# Side-chain swaps in a minibinder for holo-[acyl-carrier-protein] synthase

The target is holo-[acyl-carrier-protein] synthase from Pseudomonadota.

Target sequence: MTILGIGTDIVEIARLAATLQRHPKRFPERILHPNELERFASQANPIAWLAKRFATKEALAKALGTGIGKEVRLQEIETTHDPRGKPLLQLHGVTLTTATAMGVTSCQLSVADERTHALAFVILVGI

Starting binder: SAEEELARELQRVMFKAARRMIRGLREEGVKGKERRLINLMVKVLAPLLNLSRDEVRRALNLSQ

This is the structural model for those sequences.
Amino acid sequence: MTILGIGTDIVEIARLAATLQRHPKRFPERILHPNELERFASQANPIAWLAKRFATKEALAKALGTGIGKEVRLQEIETTHDPRGKPLLQLHGVTLTTATAMGVTSCQLSVADERTHALAFVILVGI
Amino acid sequence: SAEEELARELQRVMFKAARRMIRGLREEGVKGKERRLINLMVKVLAPLLNLSRDEVRRALNLSQ
């Protein structure tokens, strides 16, 4: 078992909030997986929630070594939770194919926010 | 054991990445926010490493 990649990202919440105000439907739709978009509508603190998801997606793309593009897509990177509420990563579509081709068998995630920023750290593990 | 070896390798790799991130924050001139962003990074790293925040700070030679 080997570490295949590591990615981190820091997101300024105020900047994200400004973009969301300009594009309240299109911006979440371009970022979020459909399951995440459904949950976004019910969030009590949608900006911090969205910032953590955005940071996670960027960190995952960095860990894969490509950034966001044709082979790694924001909407295909989903944060889910186990029964205890621990955040987990689920990959879909072309992004899953890219990760699988690199030998990724597991993604580890830690993500948190404070008043002004969100930060995500992603580790890719494989055989 | 193989599990203990992977845990040590994970720590080594994560601390190396953390030190690189700290250097980047200092070089980009995020003045006035560096301490807060470092605190956030420690909060994120601790659960991945199964360490306390104080243990993470000590390993990275960070002030309290």
């Amino acid at each position: 078992m080997t570490i295949l990649g590591i990615g981190t990202d820091i997101v300024e919440i105020a900047r994200l909030a400004a973009t969301l105000q300009r594009h309240p439907k299109r911006f979440p739709e371009r970022i979020l997986h459909p399951n995440e978009l459904e949950r976004f509508a019910s969030q009590a603190n949608p900006i911090a929630w969205l910032a953590k998801r955005f940071a996670t997606k960027e960190a995952l793309a960095k860990a894969l070594g490509t950034g966001i593009g044709k082979e790694v897509r924001l909407q295909e990177i989903e944060t889910t939770h186990d029964p205890r509420g621990k955040p987990l990563l689920q990959l879909h579509g072309v992004t899953l194919t890219t990760a699988t081709a690199m030998g990724v068998t597991s993604c580890q995630l830690s993500v948190a926010d404070e008043r002004t920023h969100a930060l995500a750290f992603v580790i890719l593990v494989g055989i | 054991s193989a599990e203990e070896e992977l845990a040590r390798e994970l720590q080594r790799v994560m601390f190396k990445a953390a030190r690189r991130m700290i250097r980047g924050l200092r070089e980009e001139g995020v003045k006035g926010k560096e301490r807060r962003l470092i605190n956030l990074m420690v909060k994120v790293l601790a659960p991945l490493l199964n360490l306390s925040r104080d243990e993470v700070r000590r390993a990275l030679n960070l002030s309290q």

Every structure and binding outcome here comes from computation rather than from experimental measurement.

## Design 1: Leu6Lys and Leu48Asp

Making the swaps Leu6Lys and Leu48Asp in the starting binder gives a large predicted loss. Binder Leu6, in helix 1, originally rests against target Met1, while Leu48, in helix 2, covers target Ser110 and Phe121. The variant cannot be placed reliably on the target. Putting charges on largely nonpolar contacts is the likely problem, though the two effects cannot be separated.

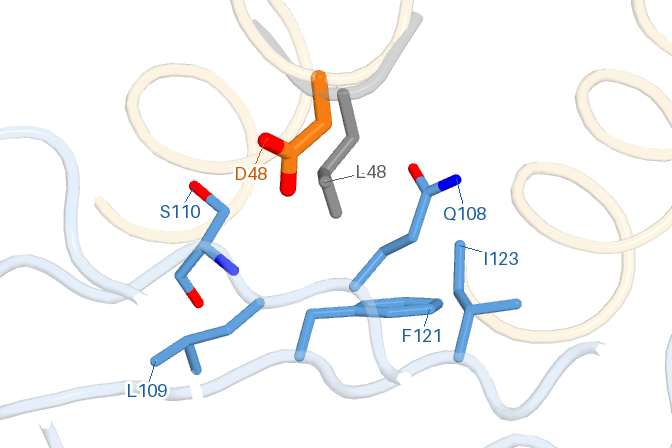
Leu48Asp, overlaid on the earlier pose, with the old side chain gray, the new one orange, and target Gln108, Leu109, Ser110, Phe121 and Ile123 blue. Here and below, any dashes link polar atoms that lie close in one sampled model; only those that persist from model to model count as bonds in the text.

## Design 2: Leu25Arg

Leu25Arg leaves predicted affinity about where it was. Binder Leu25, in helix 1, only grazes target Ile10, and the arginine finds no lasting partner, so there is probably little to lose here. The modelled pose changes, but the starting binder remains the running best.

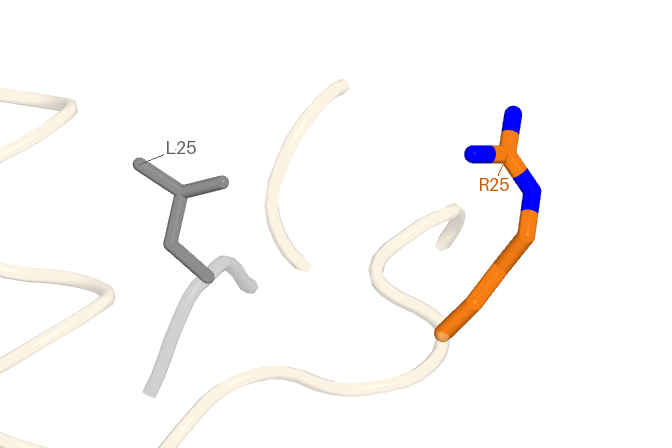
Leu25Arg, with the old binder overlaid on the new pose and no target residue near enough to draw.

## Design 3: Val13Gln, Arg36Thr and Leu45Glu

Together, Val13Gln, Arg36Thr and Leu45Glu are expected to hurt. In the running best, Val13 meets target Ile3 and Ile6, Arg36 lies against target Glu114, and Leu45 touches target Phe121. The variant's position is uncertain. Two hydrophobic contacts turn polar and a positive charge disappears from beside an acid, and any of these could contribute.

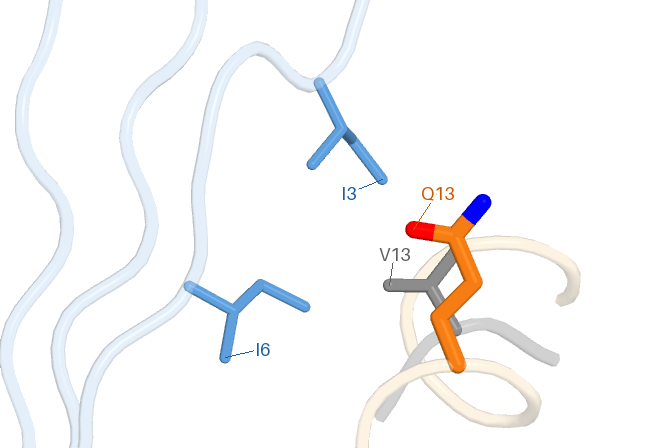
Val13Gln, overlaid on the earlier pose, beside target Ile3 and Ile6.

## Design 4: Leu48Ser

With Leu48Ser alone, predicted affinity is much lower. The binder's leucine lies over target Ser110 and Phe121, and without it no dependable binding mode emerges. Serine is uncharged, which suggests that losing the nonpolar bulk over the aromatic ring is damaging in itself.

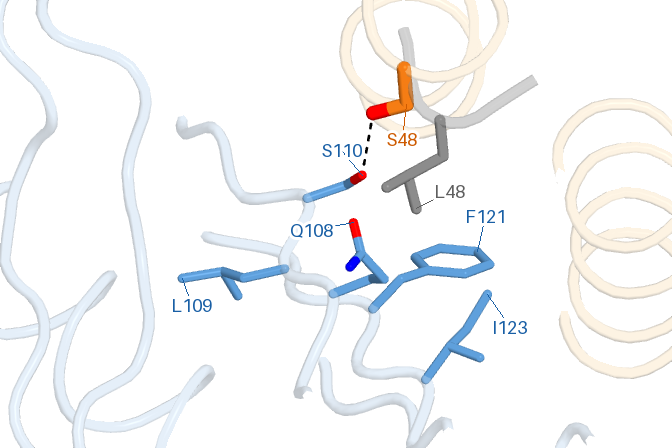
Leu48Ser near target Gln108, Ser110, Phe121 and Ile123.

## Design 5: Arg36Leu

Arg36Leu is a predicted loss. Binder Arg36 reaches from helix 2 to target Glu114, whereas the leucine variant has no trustworthy placement. A long, positive side chain probably suits this acidic neighbor better than a shorter, greasy one.

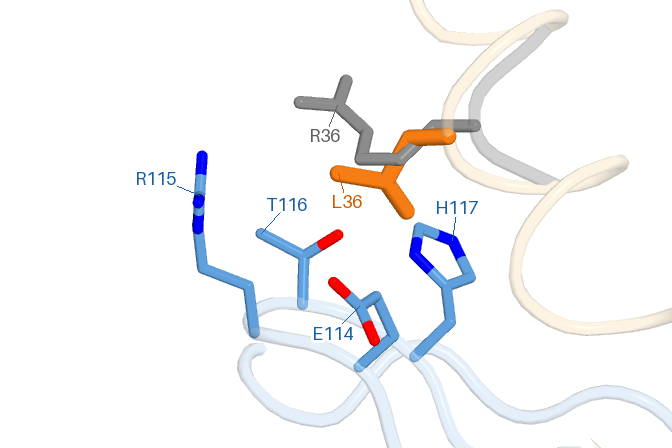
Arg36Leu beside target Glu114, Arg115, Thr116 and His117.

## Design 6: Lys33Thr

The swap Lys33Thr is expected to hurt badly. Binder Lys33, early in helix 2, forms a salt bridge with target Glu12, and the threonine variant's contacts are too uncertain to read. Threonine lacks lysine's reach and charge, and its branch next to the backbone suits a helix less well, so the cost may go beyond the salt bridge.

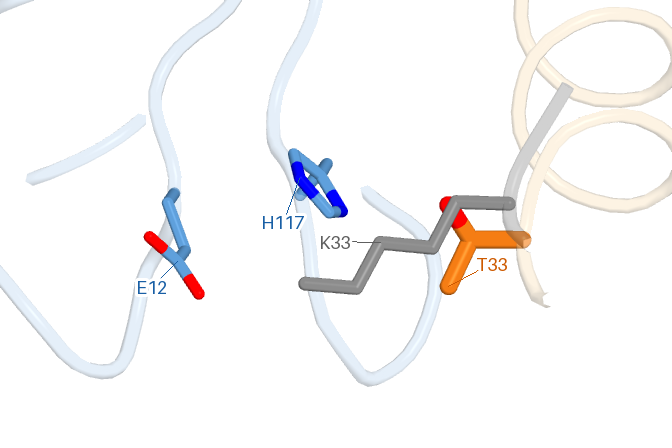
Lys33Thr with target Glu12 and His117.

## Design 7: Lys43Arg

Predicted affinity is higher with Lys43Arg, and this design becomes the running best. In helix 2, the lysine simply leans on target Ala112, while the arginine hydrogen-bonds to the backbone of target Asp113. Binder Arg36 also gains a salt bridge with target Glu114 and a hydrogen bond to Thr116. Arginine's broad, hydrogen-donating tip may fasten the helix to the strand in a way that positions Arg36 better.

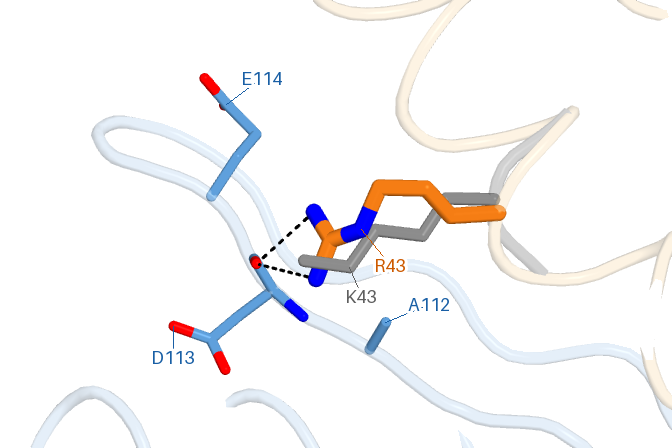
Lys43Arg next to target Ala112, Asp113 and Glu114.

## Design 8: Met21Ile and Val44Phe

Pairing Met21Ile with Val44Phe brings a large predicted loss. Binder Met21 contacts target Thr8 and Leu119. Binder Val44 makes a backbone hydrogen bond to target Ser110 and nestles among Ser110, Val111, Ala112 and Leu119. The variant does not settle convincingly anywhere. A phenyl ring may be too big for valine's snug site, although neither swap is tested alone.

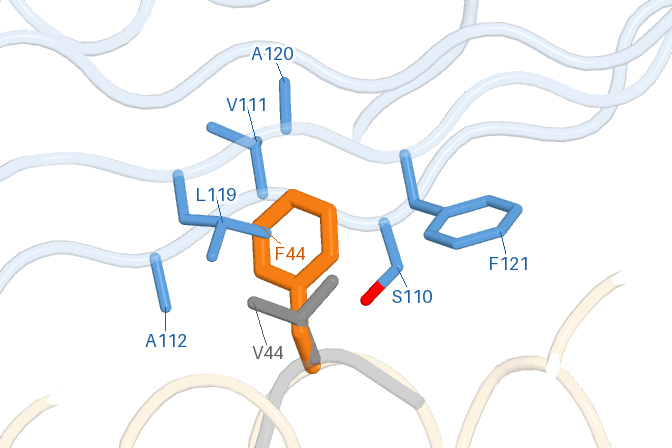
Val44Phe, overlaid on the earlier pose, among target Ser110, Val111, Ala112, Leu119 and Phe121.

## Design 9: Glu9Asp and Arg36His

Predicted affinity is far lower after Glu9Asp and Arg36His. Binder Glu9 lies against target Ile3, and Arg36 bonds to target Glu114 and Thr116 despite the like charge of nearby Arg115. The new complex is poorly defined. Both replacements are shorter, and histidine is mostly neutral, so lost reach and lost charge are plausible causes.

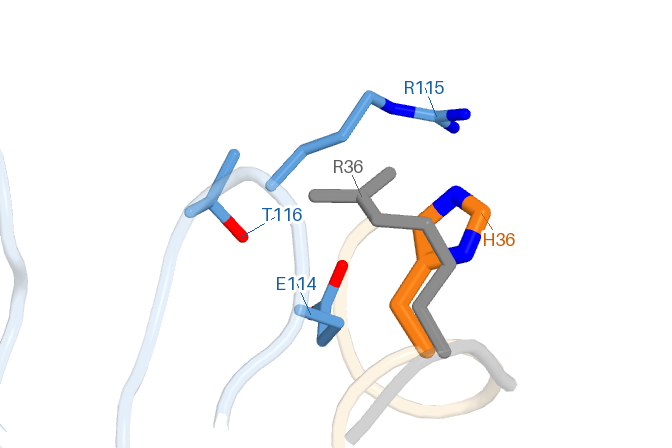
Arg36His facing target Glu114, Arg115 and Thr116.

## Design 10: Leu10Phe

Leu10Phe is expected to hurt. From helix 1, binder Leu10 touches target Ile3 and Ile123, and phenylalanine keeps both while adding target Gln108 and Val125. The contacts do not explain the loss. The rigid ring may fit awkwardly even though it covers more surface.

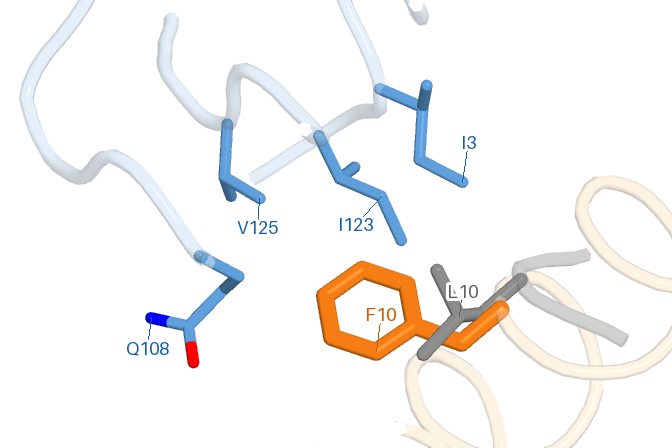
Leu10Phe among target Ile3, Gln108, Ile123 and Val125.

## Design 11: Leu40Trp

A large predicted loss follows Leu40Trp. Binder Leu40 sits in the middle of helix 2, against target Ala112, Asp113 and Glu114 on one strand and His117, Ala118 and Leu119 on the next. With tryptophan there, the binder has no reliable placement. The bulky indole probably cannot fit where leucine lies so close to both strands.

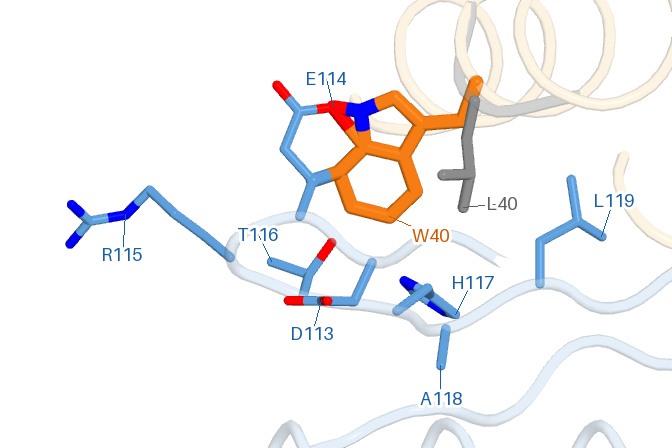
Leu40Trp against the target stretch from Asp113 to Leu119.

## Design 12: Leu6Met, Leu37Val and Leu48Arg

Leu6Met, Leu37Val and Leu48Arg together make predicted affinity much lower. In the running best, Leu6 meets target Met1, Leu37 meets target Ile10 and His117, and Leu48 covers target Gln108, Ser110 and Phe121. Where the variant sits is unclear. Leu48Arg is the natural suspect given Design 4, but the two milder swaps may share the blame.

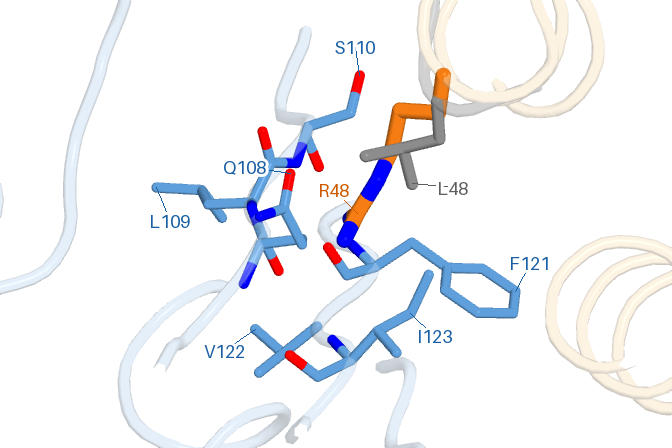
Leu48Arg, overlaid on the earlier pose, near target Gln108, Ser110, Phe121 and Ile123.

## Design 13: Glu9Gln

Glu9Gln is expected to help a great deal, and it joins Lys43Arg in the running best. This helix 1 residue keeps its contact with target Ile3 and adds a hydrogen bond to target Thr2. Glutamine has glutamate's length, but it is neutral and can donate hydrogen bonds. The gain may come from the new bond, from no longer holding a charge against a nonpolar side chain, or from both.

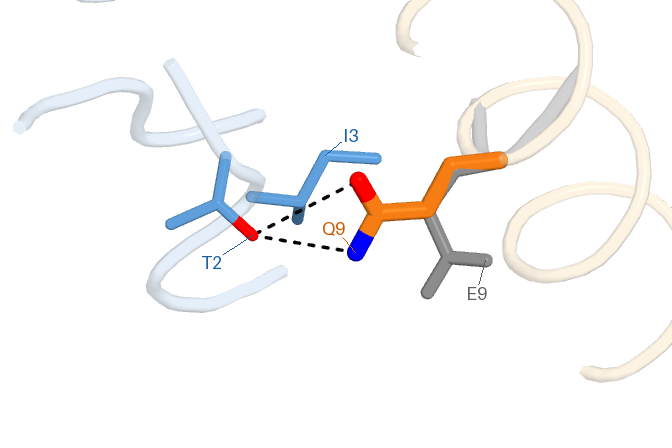
Glu9Gln beside target Thr2 and Ile3.

## Design 14: Leu10Ile and Met14Ala

Leu10Ile with Met14Ala gives a predicted gain, and both are carried forward. Binder Ile10 retains leucine's contacts with target Ile3 and Ile123. Binder Met14 rests on target Phe121 and Ile123, whereas alanine only brushes them and Ile6. Meanwhile, binder Leu6 now reaches target Val125. Less bulk may let helix 1 settle more comfortably, but neither swap can be credited alone.

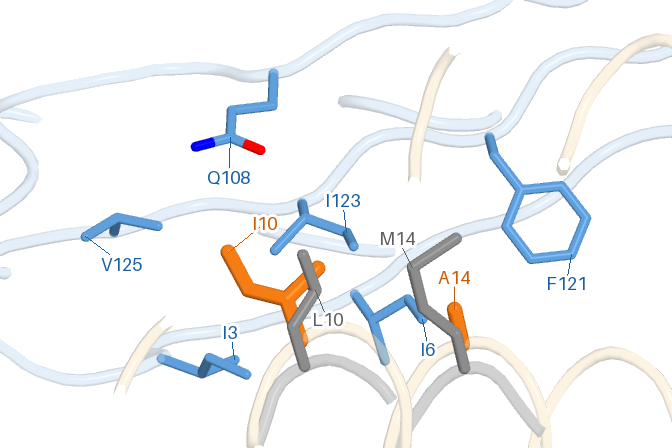
Leu10Ile and Met14Ala with target Ile3, Ile6, Phe121, Ile123 and Val125.

## Design 15: Ile10Met, Val30Asp and Ser63Pro

With Ile10Met, Val30Asp and Ser63Pro, predicted affinity is higher, so all three enter the running best. Binder Met10 keeps target Ile123 and trades Ile3 for Gln108. Binder positions 30 and 63 lie in loops and have no persistent target contact before or after.

Elsewhere, binder Met41 gains target Leu119 and Phe121, binder Ala17 leaves Phe121, and binder Lys33 loses its salt bridge with target Glu12. Flexible methionine may allow this repacking, although the loop swaps could also act through the binder's own shape.

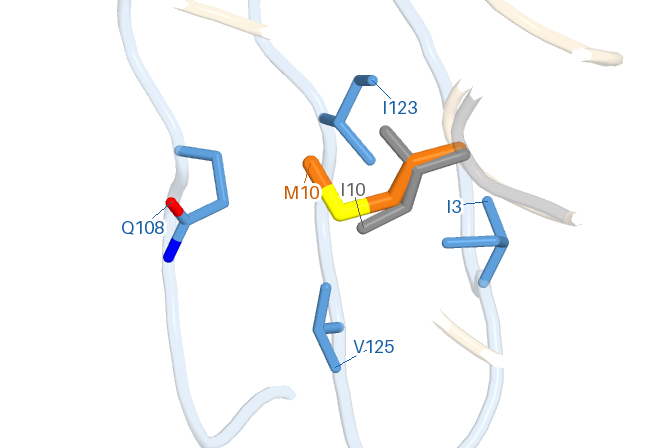
Ile10Met among target Ile3, Gln108, Ile123 and Val125.

## Design 16: Leu6Phe, Ala18Thr and Leu48Lys

The combination of Leu6Phe, Ala18Thr and Leu48Lys is expected to hurt severely. Binder Phe6 keeps target Met1, Ile3 and Val125 but loses Thr2, and binder position 18 skims target Phe121 either way. Binder Lys48 hydrogen-bonds to target Gln108, but it gives up leucine's packing against Gln108, Ser110, Phe121 and Ile123 and approaches the positive target Lys86.

Binder Ala17 gains target Ile6, while binder Met10, Arg36 and Met41 lose contacts with target Gln108, Thr116 and Phe121, respectively. Lost hydrophobic cover at position 48 would fit the other variants there, and charge repulsion may add to it.

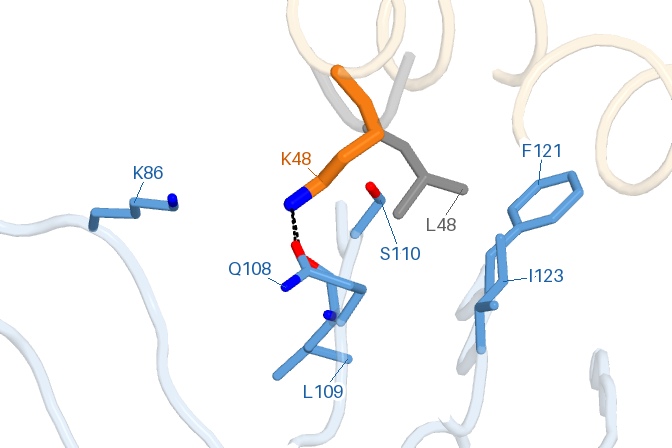
Leu48Lys with target Lys86, Gln108, Ser110, Phe121 and Ile123.

## Design 17: Met41Ile

Met41Ile is predicted to be about neutral and is not kept. In helix 2, isoleucine holds on to target Leu119 but no longer reaches Phe121, and binder Leu37 shifts from target Ile10 to Glu114. Other binder residues also cover Phe121, which may explain the tolerance.

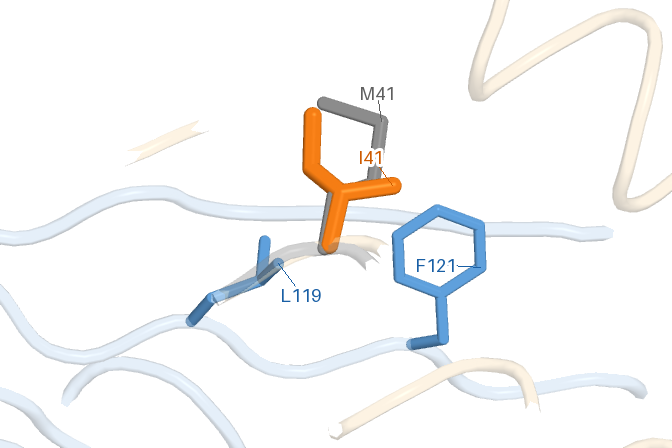
Met41Ile beside target Leu119 and Phe121.

## Design 18: Lys33Arg

Predicted affinity hardly moves with Lys33Arg, so the running best stands. Arginine lies against target His117, which the lysine only grazes, but binder Arg36 loses its salt bridge with target Glu114. The two changes may offset each other. Unlike threonine, arginine also preserves a long, positive, helix-friendly side chain.

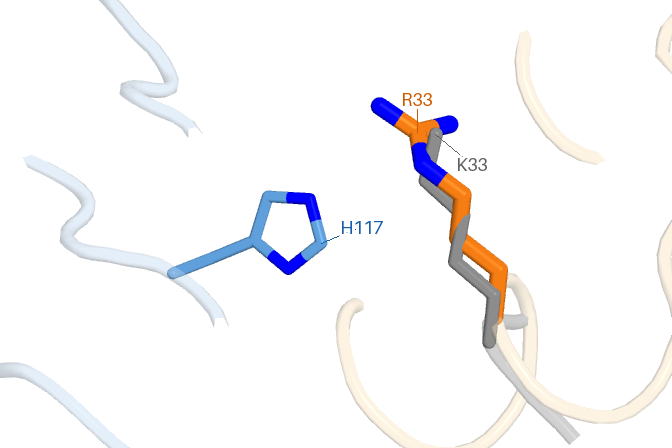
Lys33Arg next to target His117.

## Design 19: Met21Thr and Pro47Ser

Met21Thr plus Pro47Ser yields no clear predicted gain or loss, and neither is kept. Binder Met21 spans target Thr8, Ile10, Leu119 and Phe121, while threonine makes only glancing contact with Thr8 and Ile10. Binder position 47 stays at the fringe of target Ser110.

Binder Ala17 and Leu48 pick up target Phe121 and Leu109, respectively, as binder Leu6 and Val44 let go of target Met1 and Val111. Repacking, perhaps eased by removing a proline from helix 2, may make up for the smaller side chain.

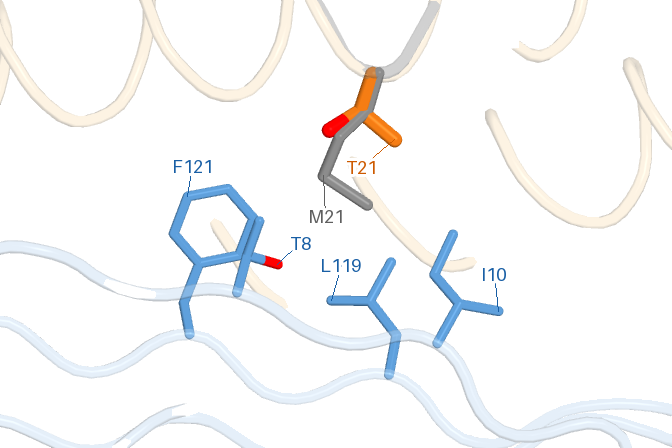
Met21Thr near target Thr8, Ile10, Leu119 and Phe121.

## The best design and what the target wants

Design 15 is the best overall, with a confidently modelled interface and much higher predicted affinity than the starting binder. It differs from the start by Glu9Gln, Leu10Met, Met14Ala, Val30Asp, Lys43Arg and Ser63Pro.

Final binder: SAEEELARQMQRVAFKAARRMIRGLREEGDKGKERRLINLMVRVLAPLLNLSRDEVRRALNLPQ

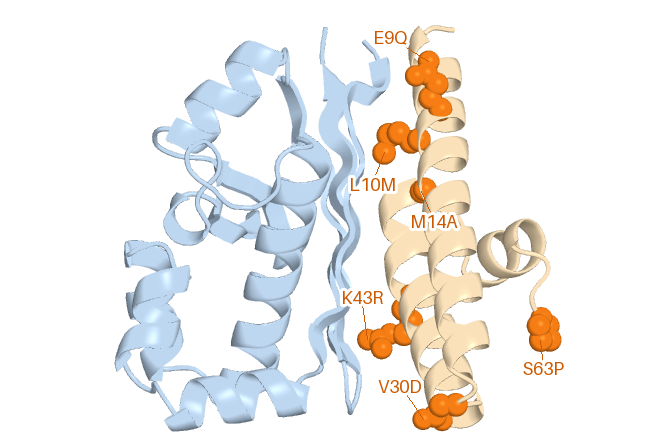
The whole final complex, with the target pale blue, the binder pale orange and the side chains that differ from the start as orange spheres.

The predictions favor medium-sized nonpolar side chains along helix 2, laid over the target's strands. Binder Leu40, Val44 and Leu48 form the core, supported by Leu37, Met41 and Leu45. Every design with a polar or charged residue at position 48 is a large predicted loss. So are those with an aromatic ring at 40 or 44, though the latter comes with a second swap.

Near target Asp113, Glu114 and Thr116, the predictions favor arginine at binder positions 36 and 43. Position 33 accepts lysine or arginine and fares badly with threonine, even though its original salt bridge is absent from the best design.

On helix 1, binder Leu6, Met10 and Val13 cover the patch around target Ile3, Ile6, Ile123 and Val125. Neutral glutamine is strongly favored over glutamate at position 9, although its hydrogen bond to target Thr2 does not persist in the final model. Position 10 does better with aliphatic side chains than with phenylalanine, while positions 14 and 21 can shrink, at least alongside their accompanying swaps. Across this surface, the predictions reward a good fit more than added bulk.